# Minibinder mutations against a GntR family regulator/aminotransferase

The target was a GntR family transcriptional regulator/aminotransferase from Pseudomonadota, possibly a single domain of it.

Target sequence: MRDTLELQQGAMLAAAARYFPAATRVTRPAGGYFLWFEFPEQVDSLQVFQMALAQGISLAPGPIFSASQRFKNCARLNYGTPWDERSEQAMAMLGRIIASF

Starting minibinder: DDDDFDLDDDGDVDEDKLINLAETKREYRAMVNLLIQMFKDGLISKKIFKNQIKVLLKFYRRDKIQTPEEEKKIVKEVKDVIKKNQ

Here is the predicted structure of the unmutated complex.
Amino acid sequence: MRDTLELQQGAMLAAAARYFPAATRVTRPAGGYFLWFEFPEQVDSLQVFQMALAQGISLAPGPIFSASQRFKNCARLNYGTPWDERSEQAMAMLGRIIASF
Amino acid sequence: DDDDFDLDDDGDVDEDKLINLAETKREYRAMVNLLIQMFKDGLISKKIFKNQIKVLLKFYRRDKIQTPEEEKKIVKEVKDVIKKNQ
């Protein structure tokens, strides 16, 4: 189980490198099963969230983490579920959505 | 009224594509508030809204960070929002 989480984190990082814009930054918070992504400045993560929901993909858009709704180009993704082809396809779809900005 | 939202109804829930929802009570509340606002603003359909709330609450149950009382309050709030914002 614990070794599985390391593999899942690596898979998400690799998928982000493959599909997300090159300028995307990623942070690994201590604890939890999350990665924090900062997309290019023009990306609106609330709109990404809305567009992703239409594809059955959920993420935590950055503005929910600030009372003043900062972090407009950021999102938190969870790698705590088993990685499979659907996970890969979801990351690819997110990449397409992010690139549309 | 009650037919518009039933948490125990396993209809159109698609959990296979979930990447991230929430970790804490505060984050869950923030996500519920976000979904309510998006639905009120016409940015998501009633079907998507109901499905995403069900998914959130199922994960909240799984992670054992809510009580049945807290869940009931959220369900009541969601039903009221749906009734007012057909």

All structures and outcomes described here came from computational predictions, not experiments.

## Round 1: I19M

When I19M was applied, predicted binding stayed about the same, so the starting design remained the reference. In the binder's loop, Ile19 had rested against target Leu77. Met19 kept that contact, reached target Met91 and made backbone hydrogen bonds with target Ser58 and Asn78. Neighboring binder Asn20 traded target Asn78 for Ser58, Leu59 and Ala60. The added contacts brought no net benefit.

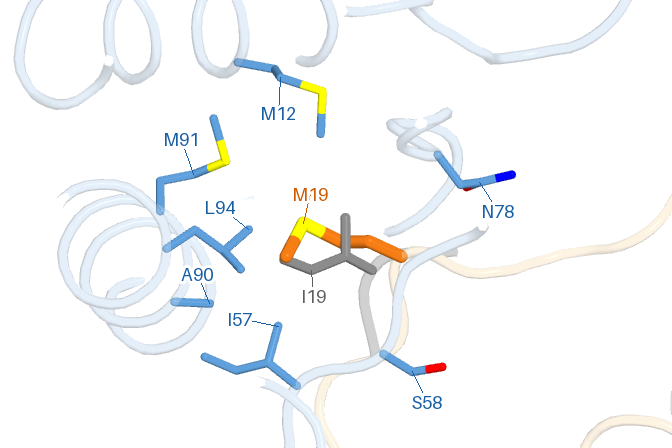
I19M, with the old side chain gray, the new one orange and target residues, including Ser58, Asn78 and Met91, blue. Dashes in these pictures mark polar contacts in a single prediction; the text goes by what most predictions agree on, which may be fewer bonds.

## Round 2: K17S and M31F

For the K17S/M31F variant, predicted binding deteriorated, and both mutations were dropped. Binder loop position 17 only grazed the target before and after. In the first helix, Met31 had lain against target Phe49 and Ile64, and Phe31 added target Ala60 and Pro61. A rigid ring may suit this nonpolar patch less than flexible methionine, but neither mutation was tested alone.

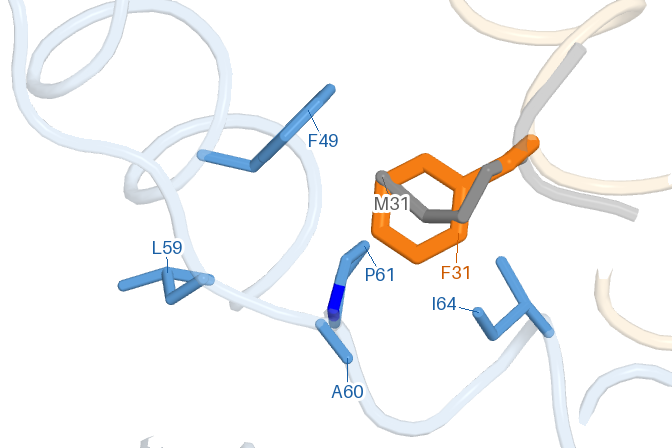
M31F beside target Phe49, Ala60, Pro61 and Ile64.

## Round 3: A30Y and M38G

Making A30Y and M38G in the binder's first helix sent predicted binding far down, and neither was kept. No reliable pose emerged. Ala30 had skimmed target Ile64, while Met38 had covered target Phe49 and Gln50. Glycine removes that packing and tends to destabilize helices, and tyrosine might have crowded the interface, so either could have contributed.

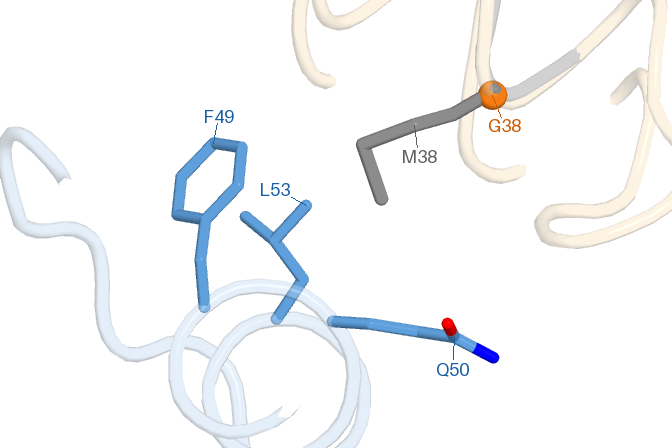
M38G laid onto the reference pose, near target Phe49, Gln50 and Leu53.

## Round 4: E23Q, E27D and L43F

With E23Q, E27D and L43F, computed affinity stayed roughly where it was, and the reference stood. Binder position 23 exchanged packing on target Phe34 for a hydrogen bond to target Asn78. In the first helix, the shorter Asp27 preserved the salt bridge to target Arg76 but lost target Phe65, while loop position 43 let go of target Gln50. The pose shifted, bringing binder Asp16 to target Arg86, and binder Leu18 and Ile19 to target Gly56.

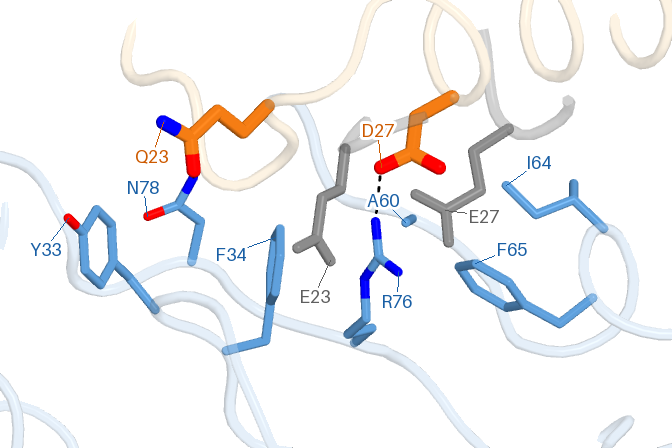
E27D and E23Q with target Phe34, Phe65, Arg76 and Asn78.

## Round 5: I48V

Were I48V adopted, the target would be held about equally tightly, according to the prediction, so Ile48 stayed. Both side chains touched target Leu53 from the binder's second helix, suggesting that isoleucine's extra carbon mattered little.

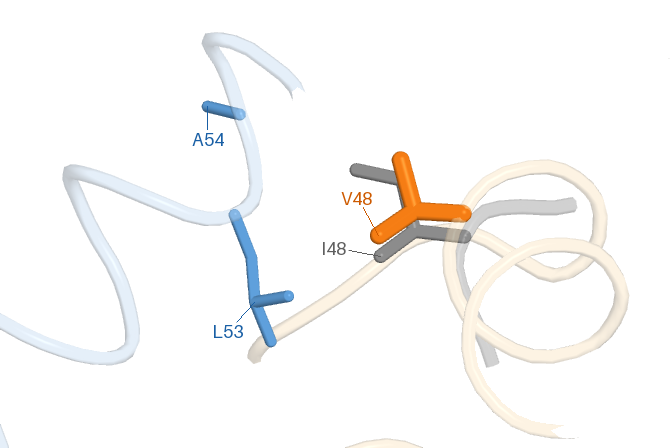
I48V beside target Leu53 and Ala54.

## Round 6: L21S, E27D and L34D

When L21S, E27D and L34D were applied, modelled binding weakened greatly, and the set was discarded. The variant could not be placed with confidence. Binder Leu21 had met target Ser58, and Leu34 in the first helix had nestled among target Leu46, Phe49 and Pro61. Since E27D had been tolerated in round 4, suspicion fell on the leucine replacements, particularly the charge introduced into a hydrophobic patch by L34D.

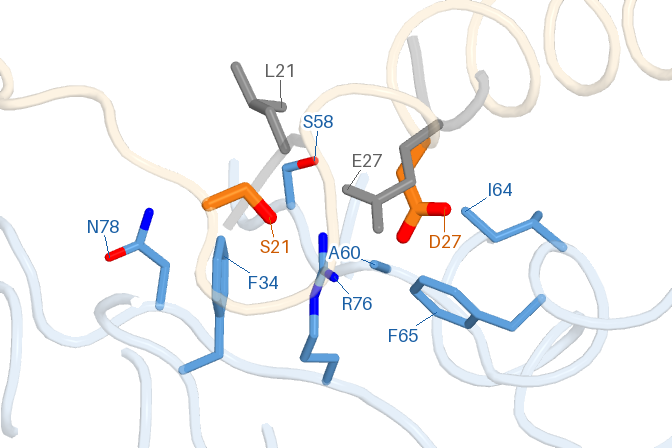
L21S and E27D laid onto the reference pose, with target Ser58, Phe65 and Arg76.

## Round 7: E27M

For the E27M variant, predicted binding was essentially unchanged, and Glu27 was retained. Binder Met27 gave up the salt bridge to target Arg76 and lay across target Ile64 and Phe65. The pose shifted, adding the same contacts at binder positions 16, 18 and 19 as in round 4. These and the nonpolar packing may have offset the lost charge pair.

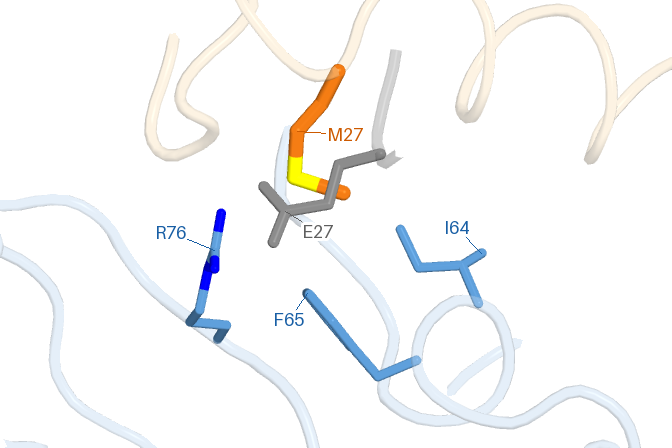
E27M with target Ile64, Phe65 and Arg76.

## Round 8: L18V and I19A

Making L18V and I19A in the binder's loop lowered predicted binding, and neither went forward. Val18 settled against target Ile57, whereas Leu18 had only brushed the surface. Ala19, however, lost target Leu77, and binder Asn20 left target Asn78. Reduced packing at position 19 was a possible cause, though the pair was never separated.

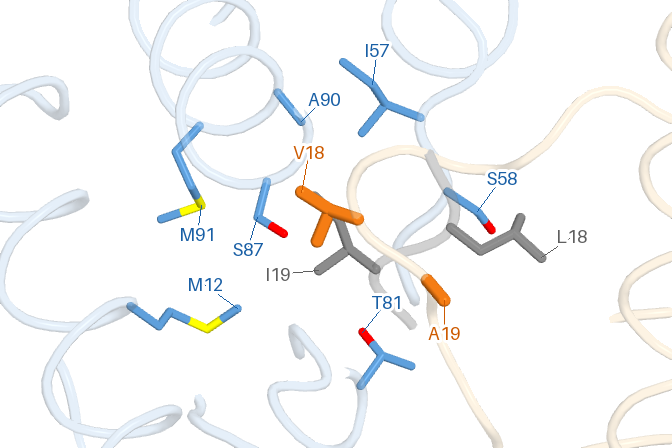
I19A and L18V near target Ile57, Ser58 and Met91.

## Round 9: E27Q

With E27Q, expected affinity fell, leaving the reference in place. No dependable pose was obtained. Glutamine resembles binder Glu27 in shape but lacks the charge that paired with target Arg76. Because uncharged methionine had been tolerated, this position seemed to need either an acid or compensating hydrophobic contact, and glutamine supplied neither.

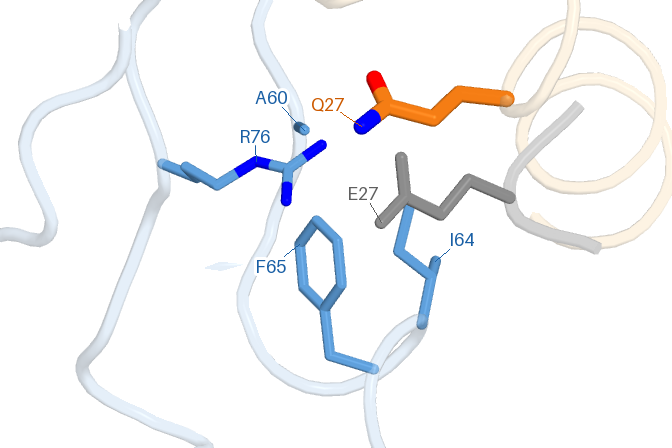
E27Q near target Ile64, Phe65 and Arg76.

## Round 10: I19S and A22E

Had I19S and A22E been adopted, the predicted hold on the target would have been about the same; they were not kept. Binder Ile19 had contacted target Leu77, and Ala22 had grazed target Arg76, but neither replacement found a steady partner. The binder took a different pose, so the tie said little about what the original site tolerated.

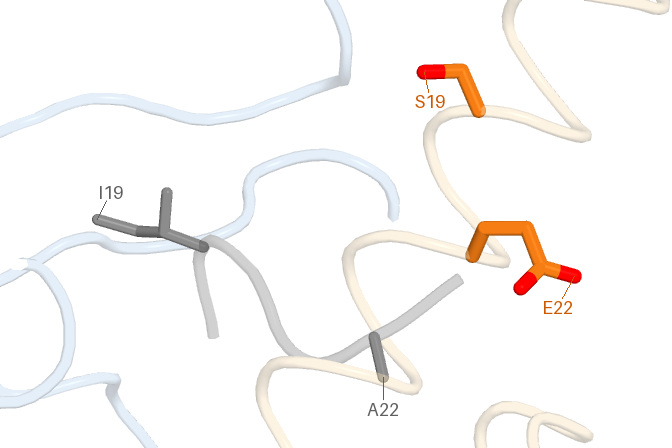
I19S and A22E, with the old binder laid onto the new pose and no target residue close enough to draw.

## Round 11: I19D, R26Y and Q52F

When I19D, R26Y and Q52F were applied, predicted binding weakened, and all were dropped. Previously, binder Ile19 had leaned on target Leu77, Arg26 had skimmed target Ile64 and Phe65, and Gln52 had met target Leu53. Aspartate beside a leucine was a plausible liability, but without a trustworthy pose no single mutation could be blamed.

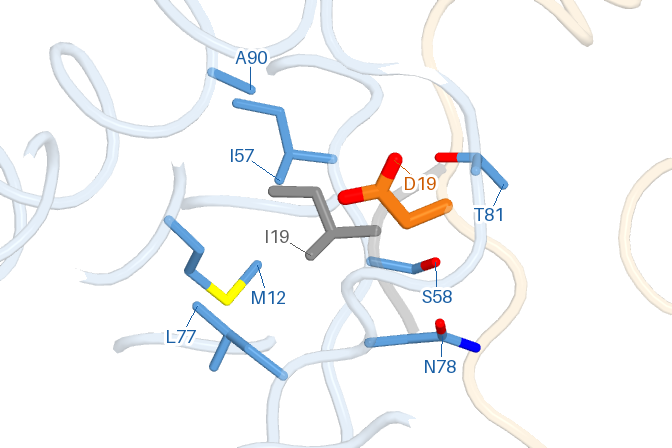
I19D near target Ile57, Leu77 and Asn78.

## Round 12: K17T

For the K17T variant, computed binding held roughly steady, and the reference was unchanged. Lysine and threonine alike made only glancing contact with target Gly56, Ile57 and Ser58, consistent with a peripheral role for this binder loop position.

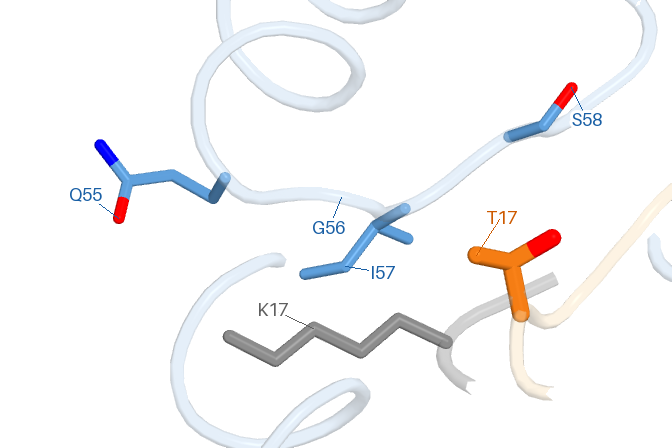
K17T beside target Gly56, Ile57 and Ser58.

## Round 13: I19Y, A30F and L43K

Making I19Y, A30F and L43K left predicted binding about level, so the set was not carried forward. Binder Tyr19 left target Leu77 for Ser87 and Ala90, hydrogen bonding to that serine and pairing its backbone with target Gly56 and Ser58. Binder Phe30 engaged target Ile64 more fully than alanine had. Meanwhile, binder positions 43 and 34 lost target Gln50 and Pro61, respectively, perhaps cancelling the gains.

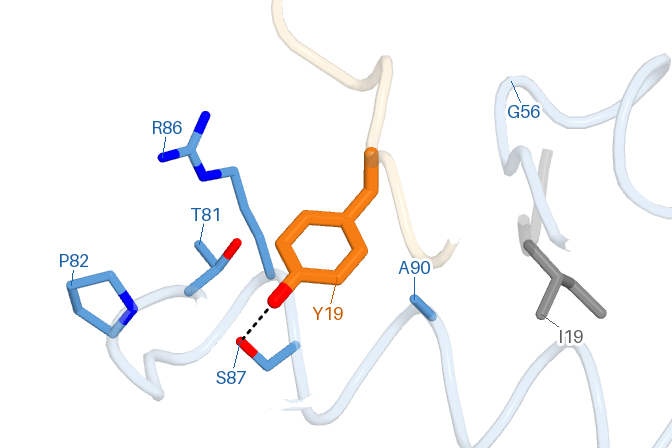
I19Y near target Gly56, Ser87 and Ala90, with the old binder laid onto the new pose.

## Round 14: Q52L

With Q52L, predicted affinity rose, and this variant became the reference. In the binder's second helix, Gln52 had touched only target Leu53. Leu52 spanned Gln50, Leu53 and Ala54 on the target helix, a largely nonpolar surface suited to leucine.

The pose also shifted, adding hydrogen bonds involving the backbone between binder Asp16 and target Arg86 and between binder Ile19 and target Gly56. Those had appeared without benefit in rounds 4 and 7, making the leucine's packing the likelier explanation.

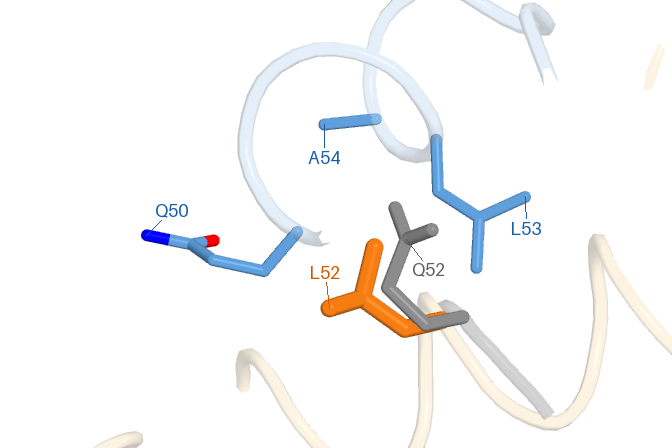
Q52L with target Gln50, Leu53 and Ala54, the old binder laid onto the new pose.

## Round 15: L21T, M31I and L34I

Were L21T, M31I and L34I adopted, the target would be held far more weakly, by prediction, so the Q52L reference stood. Binder Leu21 had rested on target Ile57 and paired its backbone with target Ser58 and Asn78. Thr21 instead formed other hydrogen bonds, to target Ser58 and Arg76, and binder Ala22 lost its backbone pairing with that serine.

In the first helix, Ile31 kept target Phe49 but traded Ala60 and Pro61 for Ile64, while binder Ile34 lost target Phe49. All three replacements branch next to the backbone, which may have disturbed both loop pairing and helix packing.

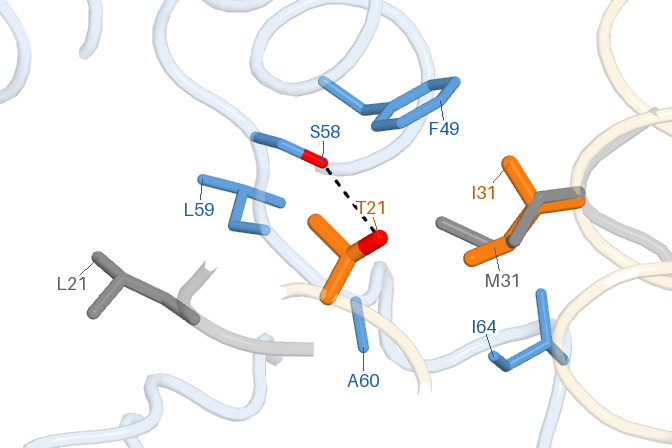
L21T and M31I near target Phe49, Ser58 and Ile64, with the old binder laid onto the new pose.

## Round 16: I19V, N51R and F59I

When I19V, N51R and F59I were applied, modelled binding strengthened, and all three joined Q52L in the reference. Binder Val19 preserved isoleucine's backbone bonds to target Gly56 and Ser58 and its packing against target Arg86 and Ala90. In the second helix, Arg51 just reached target Ala54, where asparagine had lacked a steady partner, and Ile59 touched target Gly56 and Ser58 more lightly than phenylalanine had. These contacts did not explain the gain.

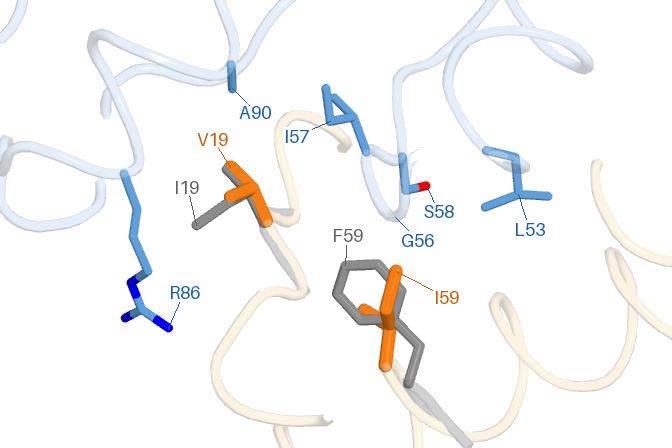
I19V and F59I with target Gly56, Ser58, Arg86 and Ala90.

## Round 17: E23K and L43K

For the E23K/L43K variant, predicted binding improved, and both mutations entered the reference. Binder Glu23 had lain against target Phe34, whereas the longer Lys23 ran along target Asn78 and hydrogen bonded to target Thr81. Binder Thr24 took over the Phe34 contact, and binder Leu21 and Glu27 gained packing on target Leu59 and Arg76, respectively. Position 43 had no stable contact before or after, which pointed toward the rearrangement around Lys23, although E23K was not tested alone.

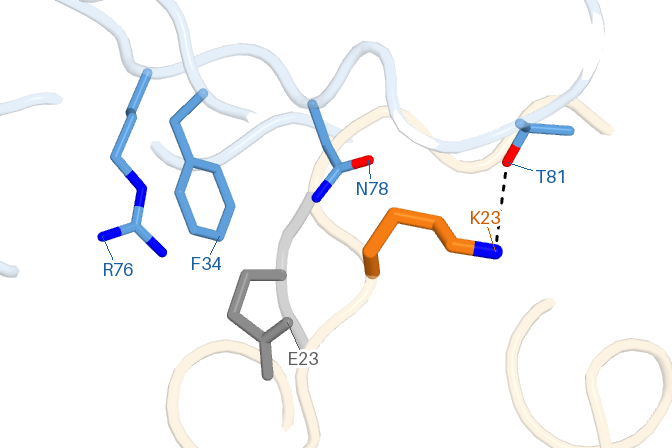
E23K with target Phe34, Arg76, Asn78 and Thr81.

## I19V, E23K, L43K, N51R, Q52L and F59I together

The best design carried these six mutations. It had a confidently modelled interface and was predicted to bind far better than the starting binder.

Final sequence: DDDDFDLDDDGDVDEDKLVNLAKTKREYRAMVNLLIQMFKDGKISKKIFKRLIKVLLKIYRRDKIQTPEEEKKIVKEVKDVIKKNQ

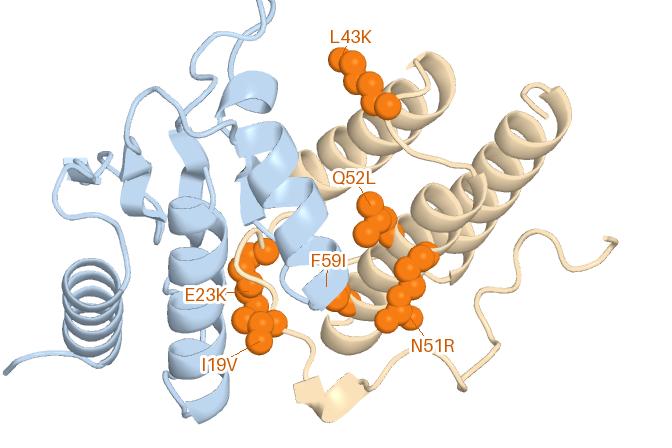
The whole final complex, with the target pale blue, the binder pale orange and side chains that differ from the start as orange spheres.

The predictions favored hydrophobic side chains from both binder helices against the target helix bearing Leu46, Phe49, Gln50 and Leu53. Binder Met31, Leu34, Leu35 and Met38 covered one part, and Leu52, Val55 and Leu56 gathered around target Leu53. Leucine at 52 was the only improvement isolated to one mutation.

They also favored a binder loop whose backbone, at Val19, Leu21 and Ala22, paired with target Gly56, Ser58 and Asn78. Position 19 accepted several medium or large, mostly nonpolar side chains, and lysine suited position 23 in the best design. Position 27 worked with an acid facing target Arg76 or with methionine, but not with glutamine.

Other changes to avoid were inferred only from combinations: serine or threonine at binder position 21, phenylalanine or isoleucine at 31, aspartate or isoleucine at 34, glycine at 38, and alanine or aspartate at 19.